# A nanobody against a maltose/galactoside acetyltransferase domain

A phenylalanine on a loop of the target offers an aromatic ring at one edge of the binding site, which also takes in a short helical stretch, several prolines, and a lysine beside an aspartate. The target is a maltose/galactoside acetyltransferase domain-containing protein, possibly just one domain of it, and the binder is a nanobody. Every structure and binding effect described here is computed, not measured.

Target sequence: MELEEFLDYLNSGKPVEGNSEYLEYMNELSQEAMKITVELNNAYHEPAEVREYFAKLTGKKIDESFCLFPPFYTDCGKNITIGKNVFINSGCRFQDQGGVFIGDNALIGHNLVLATLNHDFSGTNRNTLLPAPIIIKTNVWIGANVTVLPGVTIGENAVVGAGAVVTKDVPANAVVAGVPARIIKTIKS

Starting nanobody: QVQLVESGGGLVQAGGSLRLSCAASGFTESIKSMGWYRQAPGKEREFVAAINTTLDKTYYADSVKGRFTISRDNAKNTVYLQMNSLKPEDTAVYYCAVIALGSDSFSSIYLYWGQGTQVTVSS

A model of the two together, with the target as the first chain:
């Protein structure tokens, strides 16, 4: 199976069945990602070297303005897209098979978890995965220890308070906090 | 209450065309994907086409590429499947499927199914 075919499958909105060749390929990509992140996370690297590891992990060109503090973890890497002037603090974990898209100027705090795969909720098909992308728009600030669930869009300029669990879209210019996250104020432009 | 209502099925001769519609109602949160599946008698349900509304991209099964077109009316939360050059092998019950954010705080996304509409293509 080719990477393009796999990504088209995940991005189509089709469930991933528990015994499918797509699940097998997904597991292979996870193993390849771990080989890269072990090297990234277990020795000191200069900022330019960190960008090189991230470029290898994503298979994409990474802007020179990108900054990441290891450790970083991903279940794939190949479905991550990053804008300019993005900062990712240490301990972040992206389950990106369903798509992770991060806009320009995003500031991402420690230990962010992005999940883009759900197991089928019905219970009769629990081994089935449902993919949905996470979109983090331009100029978003995410505090430490935040979890974002599949399919969530965080709008431009939004702020997510530390410790929040984001289960719904966050409007542009909103400040959200809590478990589950709720809007607590709006930022004036 | 969330509902998906398919319409536009029917009987058509091979080479003909049909347009299916699926009206989505009762969704209070974002719809992230809309699509069509089909199930022929004695066969498993199979994917036909989908729109990922988050990525603004369309996807098709190989068996329908070039013949079927999926589209959406954003104002009405309605997805359409234009089926051209129909073949007897396209005979099936066609199901609308939607992935959307849930209204509760337990899970972010849920998969919803319509009741299905019959398409029969005679030779």
């Amino acid at each position: 199976m080719e990477l393009e075919e796999f990504l088209d499958y995940l991005n189509s909105g089709k469930p991933v069945e528990g015994n499918s060749e797509y699940l097998e390929y997904m597991n292979e990509l996870s193993q390849e990602a771990m080989k890269i992140t072990v090297e990234l996370n277990n020795a000191y690297h200069e900022p330019a070297e960190v960008r090189e590891y991230f470029a290898k992990l994503t298979g994409k060109k990474i802007d020179e303005s990108f900054c990441l503090f290891p450790p970083f973890y991903t279940d794939c890497g190949k479905n991550i897209t990053i804008g300019k002037n993005v900062f990712i603090n240490s301990g972040c974990r992206f389950q990106d098979q369903g798509g992770v898209f991060i806009g320009d100027n995003a500031l991402i705090g420690h230990n962010l978890v992005l999940a883009t795969l759900n197991h089928d909720f019905s219970g009769t098909n629990r081994n089935t995965l449902l993919p949905a992308p996470i979109i983090i728009k331009t100029n978003v600030w995410i505090g430490a220890n935040v979890t974002v669930l599949p399919g969530v869009t965080i709008g431009e300029n939004a702020v997510v308070g530390a410790g929040a669990v984001v289960t719904k879209d966050v409007p542009a210019n909103a400040v959200v906090a809590g478990v589950p996250a709720r809007i607590i104020k709006t930022i004036k432009s | 209450q969330v509902q998906l209502v398919e319409s536009g099925g029917g009987l058509v001769q091979a080479g003909g065309s049909l347009r299916l519609s699926c009206a989505a109602s009762g969704f209070t949160e974002s719809i992230k994907s809309m699509g069509w599946y089909r199930q022929a008698p004695g066969k498993e349900r199979e994917f036909v086409a989908a729109i990922n509304t988050t990525l603004d991209k369309t996807y098709y099964a190989d068996s329908v590429k070039g013949r079927f077109t999926i589209s959406r009316d954003n104002a009405k939360n309605t997805v359409y499947l234009q089926m051209n050059s129909l073949k007897p092998e396209d005979t099936a019950v066609y199901y609308c499927a939607v992935i959307a954010l849930g209204s509760d705080s337990f899970s972010s996304i849920y998969l919803y199914w319509g009741q299905g509409t019959q398409v029969t293509v005679s030779s």

Numbering runs sequentially along each chain rather than by an antibody scheme. Each candidate is made from, and compared with, the best design so far, called the parent.

## CDR2 and CDR3 at the target's helix and Leu130

Following Tyr59Asp/Ser107Asn, how does the binder compare with its parent? It is predicted to bind far worse. In the parent, CDR2's Tyr59 lies against the target's Asp8, Asn11 and Ser12 and hydrogen-bonds to the Asn11 backbone, while CDR3's Ser107 hydrogen-bonds to the target's Asn118. The candidate has no reliable placement. Trading a ring for a negative charge near Asp8 could be costly, but the substitutions' effects cannot be separated.

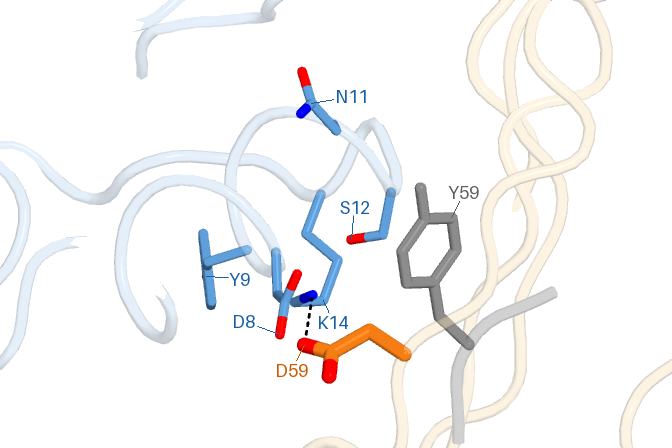
Tyr59Asp near the target's Asp8, Asn11 and Ser12, with the old side chain gray, the new one orange and target residues blue. Each close-up shows one of several predicted models, with close polar atoms joined by dashes; only those that persist from model to model count as bonds in the text.

Will the target be bound less tightly after Leu111Gly? Yes, far less tightly, by prediction. CDR3's Leu111 rests on the target's Leu130, and with glycine there the modelled binding position becomes uncertain. Removing the side chain may both uncover a hydrophobic surface and loosen the loop.

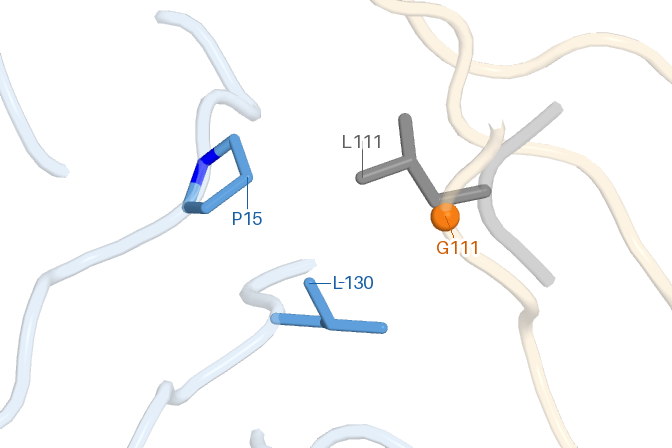
Leu111Gly with the target's Pro15 and Leu130.

Might the Ile109Leu variant be expected to bind more poorly? Yes, poorer binding is expected. CDR3's Ile109 nestles among the target's Asn118, Leu130, Ala132 and Pro150. Leucine keeps these neighbors and adds a backbone hydrogen bond to Asn118, while the binder's Lys32 gains packing against the target's Gly151. The contacts do not explain the decline, though isoleucine's branching close to the backbone may fit better.

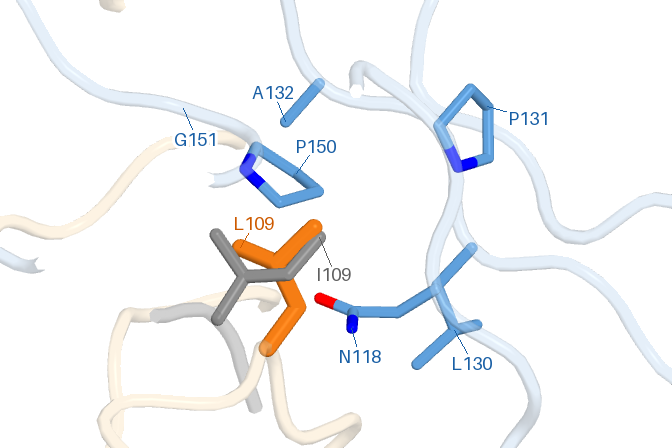
Ile109Leu among the target's Asn118, Leu130, Ala132 and Pro150.

How does Ser105Gly/Leu111Lys compare with the parent? Its predicted binding is much worse. The parent's Ser105 touches the target's Pro180 and its Leu111 meets Leu130, but the candidate settles into no dependable arrangement. Extra flexibility in CDR3, a charge beside a hydrophobic residue, or both could be responsible.

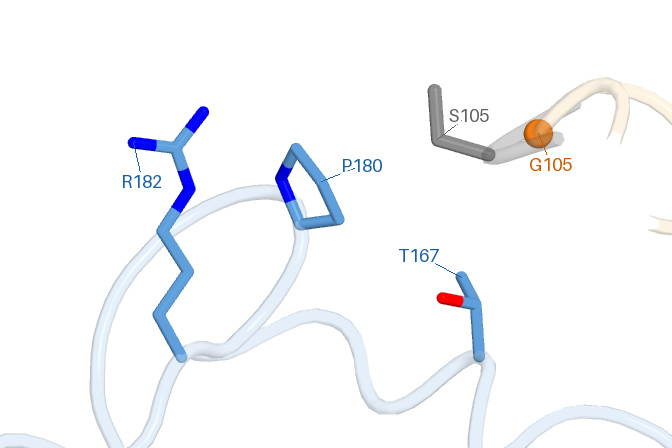
Ser105Gly near the target's Thr167, Pro180 and Arg182.

Does Ile99Thr loosen the hold on the target? No, the computed binding is about the same. Both side chains at this CDR3 position only graze the target's Gly13. Elsewhere, the binder's Lys32 gains packing on Gly151 and its Ile109 loses packing on Asn118. Threonine branches as isoleucine does, which may suffice where contact is so light. The starting design remains the parent.

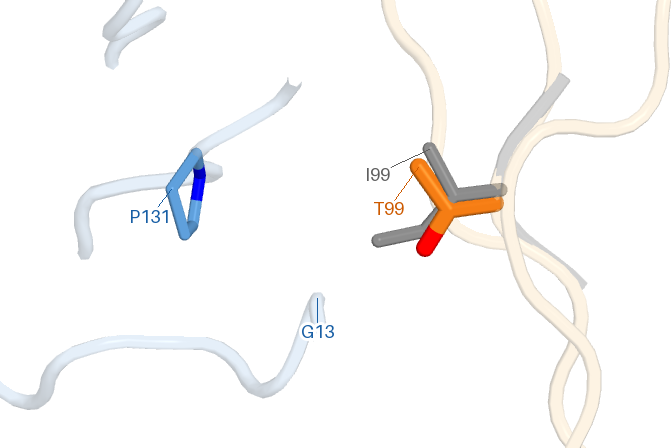
Ile99Thr near the target's Gly13 and Pro131.

Should Thr53Ile be expected to bind more poorly? No, it should bind better, and it becomes the parent. Neither residue at this CDR2 position touches the target steadily, but the target's Leu130 now meets the binder's Ile99 instead of Leu111. The benefit is presumably indirect, perhaps through the way the binder's loops sit together.

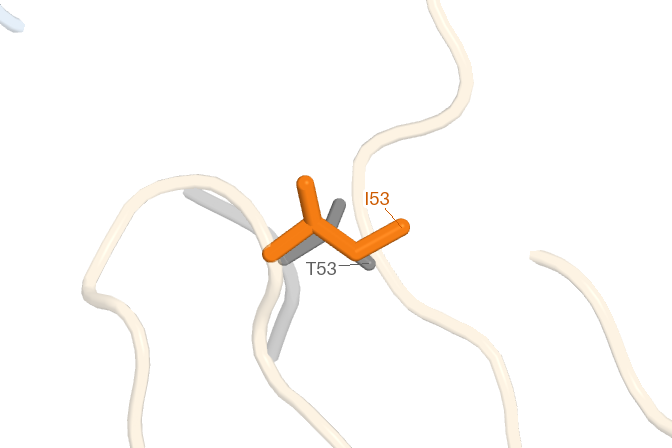
Thr53Ile, with no target residue close enough to be drawn.

## CDR3 around the target's Lys168 and Gly13

Following Gly102Ser/Ile109Leu, how does binding compare with the new parent's? It is predicted to be worse. The binder's Gly102 brushes the target's Lys168, whereas serine makes no lasting contact. Leu109 keeps Asn118, Ala132 and Pro150 but loses Leu130. The binder's Ile99 also leaves Gly13 and Leu130, and its Tyr59 leaves Asp8. The result agrees with Ile109Leu alone, so the serine's share is unclear.

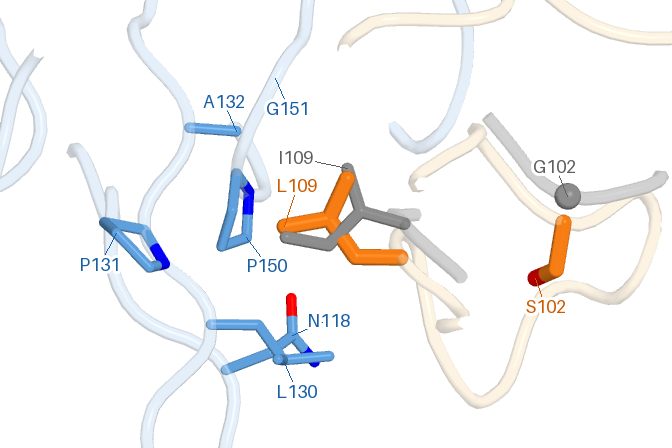
Gly102Ser/Ile109Leu, with the target's Asn118, Leu130, Ala132 and Pro150.

Will the target be held less tightly after Asp104His? No, about equally tightly in the prediction, and the parent stays. The binder's Asp104 has no stable partner on the target, and histidine merely skims Thr167. This position probably lies too far out for its charge to matter much.

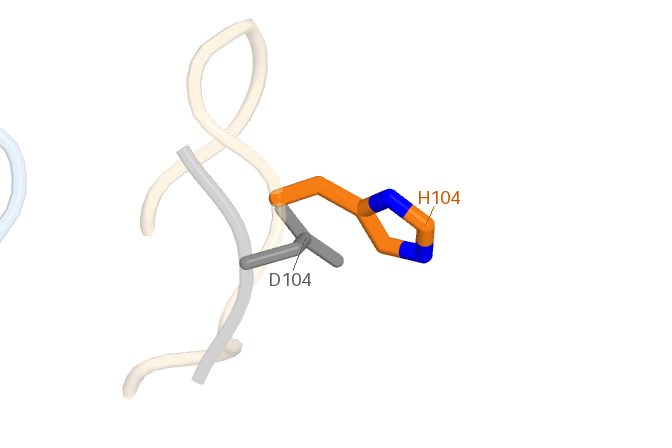
Asp104His, with no target residue near enough to be shown.

Might Ser103Tyr bind more poorly? Yes, weaker binding is expected. Serine and tyrosine alike make only glancing contact with the target's Lys168, so the contacts offer no explanation. The large ring may burden the loop without finding a surface to cover.

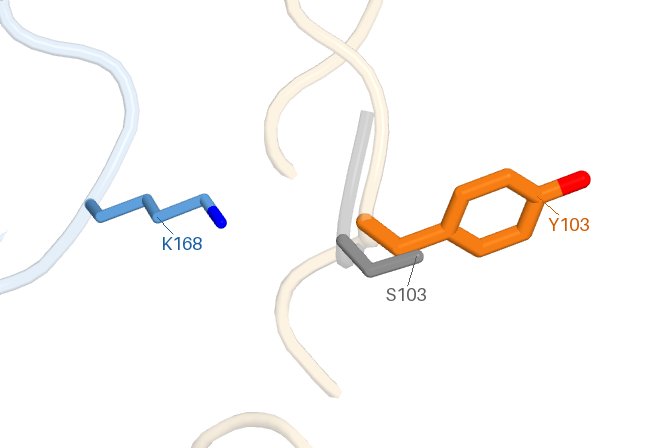
Ser103Tyr beside the target's Lys168.

How does Ile99Ser fare against the parent? It is predicted to bind worse. In this parent, Ile99 packs against the target's Gly13 and Leu130, and serine holds neither. The binder's Ile109 also loses Leu130 and Pro150, although its Leu111 picks up Pro15. Unlike threonine, tolerated in the earlier parent, serine is unbranched and may be too small to support this hydrophobic cluster.

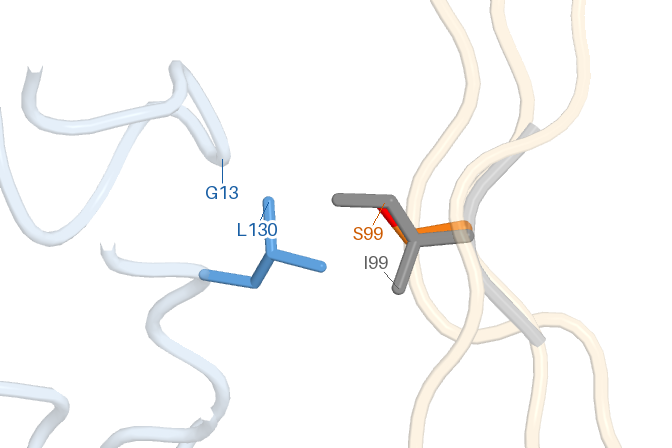
Ile99Ser with the target's Gly13 and Leu130.

## CDR2 at the target's Asn11

Will binding be less tight after Asn52Lys? Yes, the prediction is far weaker. The binder's Asn52 hydrogen-bonds to the backbone of the target's Asn11, and the lysine variant cannot be placed with any certainty. A long, charged side chain probably cannot reproduce the short amide's geometry.

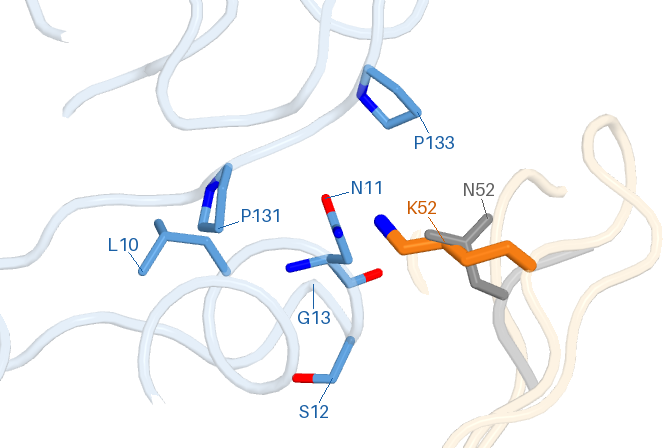
Asn52Lys near the target's Asn11, Ser12 and Pro133.

Might Asn52Thr be expected to bind more poorly than the parent? Yes, much more poorly. Again no trustworthy complex emerges. Threonine is small and polar, but its hydroxyl may fall short of the Asn11 backbone. Together, these candidates suggest that position 52 needs asparagine's particular reach and shape.

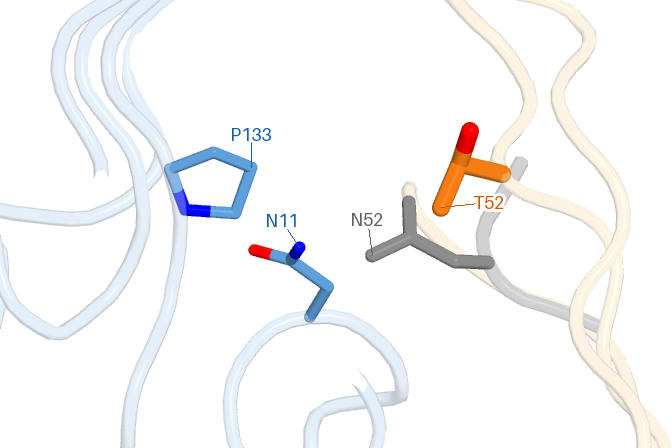
Asn52Thr with the target's Asn11 and Pro133.

## CDR3 and CDR1 at the target's Phe121 and Asp169

Following Tyr110Ile, how does the binder compare? Predicted binding is comparable, and the parent is kept. CDR3's Tyr110 leans on the target's Phe121, whereas isoleucine gives that up and only lightly touches Leu130. This meeting of aromatic rings appears dispensable.

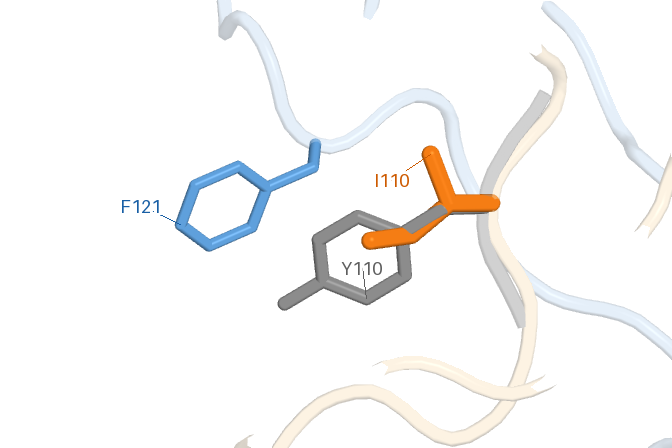
Tyr110Ile beside the target's Phe121.

Is the target bound less tightly after Ser30Leu? Yes, far less tightly in the computation. CDR1's Ser30 hydrogen-bonds to the target's Asp169, and with leucine the binder finds no well-defined position. A hydroxyl suits a carboxylate, while leucine's side chain cannot hydrogen-bond and may crowd it.

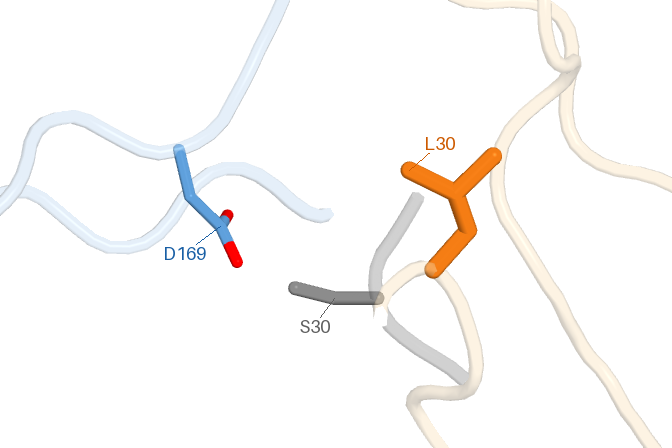
Ser30Leu beside the target's Asp169.

Should poorer binding be expected from Ser30Tyr? Yes, far poorer. Tyrosine loses the bond to Asp169 and only grazes the target's Lys168. The binder's Glu29 loses its packing and salt bridge with Lys168, and its Ile99 comes off Leu130. A hydroxyl at the end of a bulky ring seems no replacement for one close to the backbone.

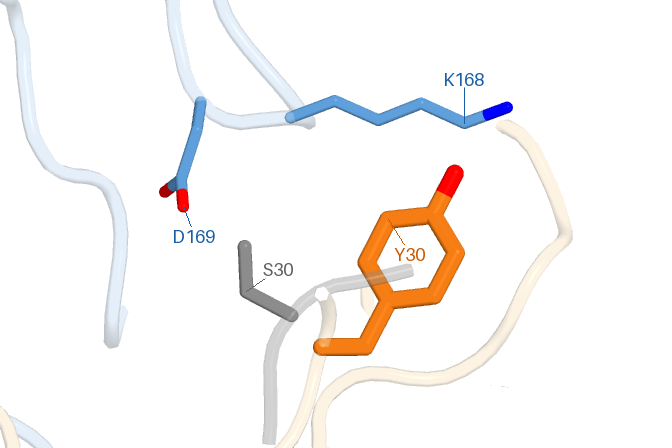
Ser30Tyr with the target's Lys168 and Asp169.

How does Ser107Pro compare with the parent? It is predicted to bind better and is carried forward. The binder's Ser107 hydrogen-bonds to the target's Asn118 and touches Phe121, and proline keeps only the Phe121 contact. Its nonpolar ring suits an aromatic face and may stiffen CDR3 usefully, outweighing the lost bond.

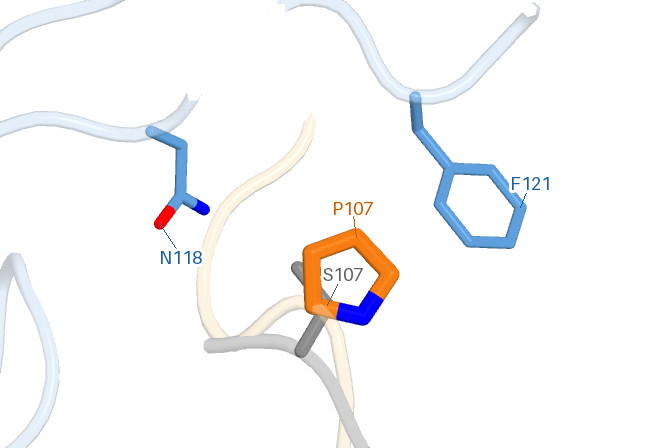
Ser107Pro with the target's Asn118 and Phe121.

## The target's Ser12 and Gly13

Will the target be bound less tightly after Ser33Asn/Tyr59Phe? No, more tightly by prediction, and this candidate becomes the parent. CDR1's Ser33 scarcely reaches the target's Ser12, whereas the longer asparagine hydrogen-bonds to its backbone. Phe59 covers Asp8, Asn11 and Ser12 as tyrosine does, so the hydroxyl looks unnecessary. The new bond is a plausible source of the gain, but neither substitution is tested alone.

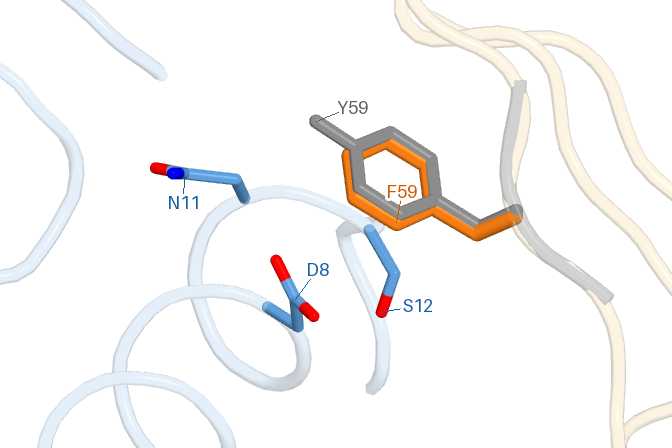
Tyr59Phe against the target's Asp8, Asn11 and Ser12.

Might Ile99Pro be expected to bind more poorly? Yes, far more poorly. Proline loses isoleucine's packing on the target's Leu130 and just brushes Gly13. The binder's Glu29 and Ser30 gain contacts with Asp169, and its Lys32 with Pro133. However, the Glu29 salt bridge to Lys168, the Asn33 bond to Ser12 and the Thr54 packing on Pro133 all disappear. Such scattered changes suggest that proline distorts the base of CDR3 and shifts the whole binder.

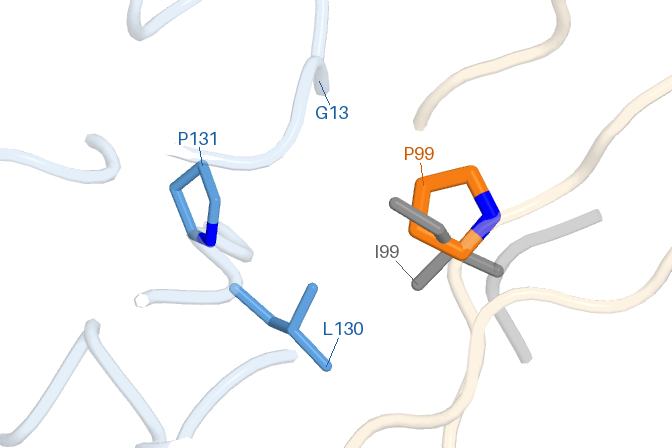
Ile99Pro near the target's Gly13, Leu130 and Pro131.

## What this target wants from a binder

The best design overall carries Ser33Asn/Thr53Ile/Tyr59Phe/Ser107Pro. It is predicted to bind far better than the starting nanobody, through a well-defined modelled interface.

Final nanobody: QVQLVESGGGLVQAGGSLRLSCAASGFTESIKNMGWYRQAPGKEREFVAAINITLDKTFYADSVKGRFTISRDNAKNTVYLQMNSLKPEDTAVYYCAVIALGSDSFPSIYLYWGQGTQVTVSS

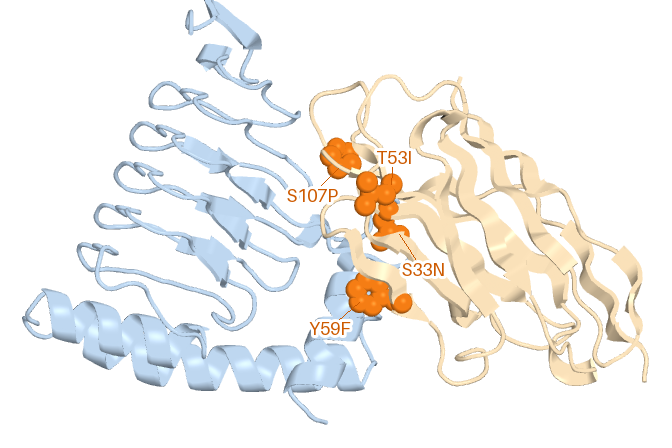
The whole final complex, with the target pale blue, the binder pale orange and the side chains that differ from the start as orange spheres.

Along the target's helix, the predictions favor short amides that reach the backbone: the binder's Asn52 to Asn11 and, less certainly, Asn33 to Ser12, with an aromatic ring at position 59 alongside. At the target's Lys168 and Asp169, they favor keeping the binder's small, polar Ser30. Its neighbors Glu29 and Lys32 supply complementary charges, though neither is varied here.

Around the target's Leu130 and Pro150, the predictions favor branched hydrophobic side chains on the binder: isoleucine at 99 and 109, and leucine at 111. Proline at 107 suits the target's Phe121, and isoleucine at 53 appears to help without touching the target. Binder positions 104 and 110 tolerate the alternatives tried.

The predictions weigh against bulk at binder positions 30 and 103, lysine or threonine at 52, serine or proline at 99, leucine at 109 and glycine at 111.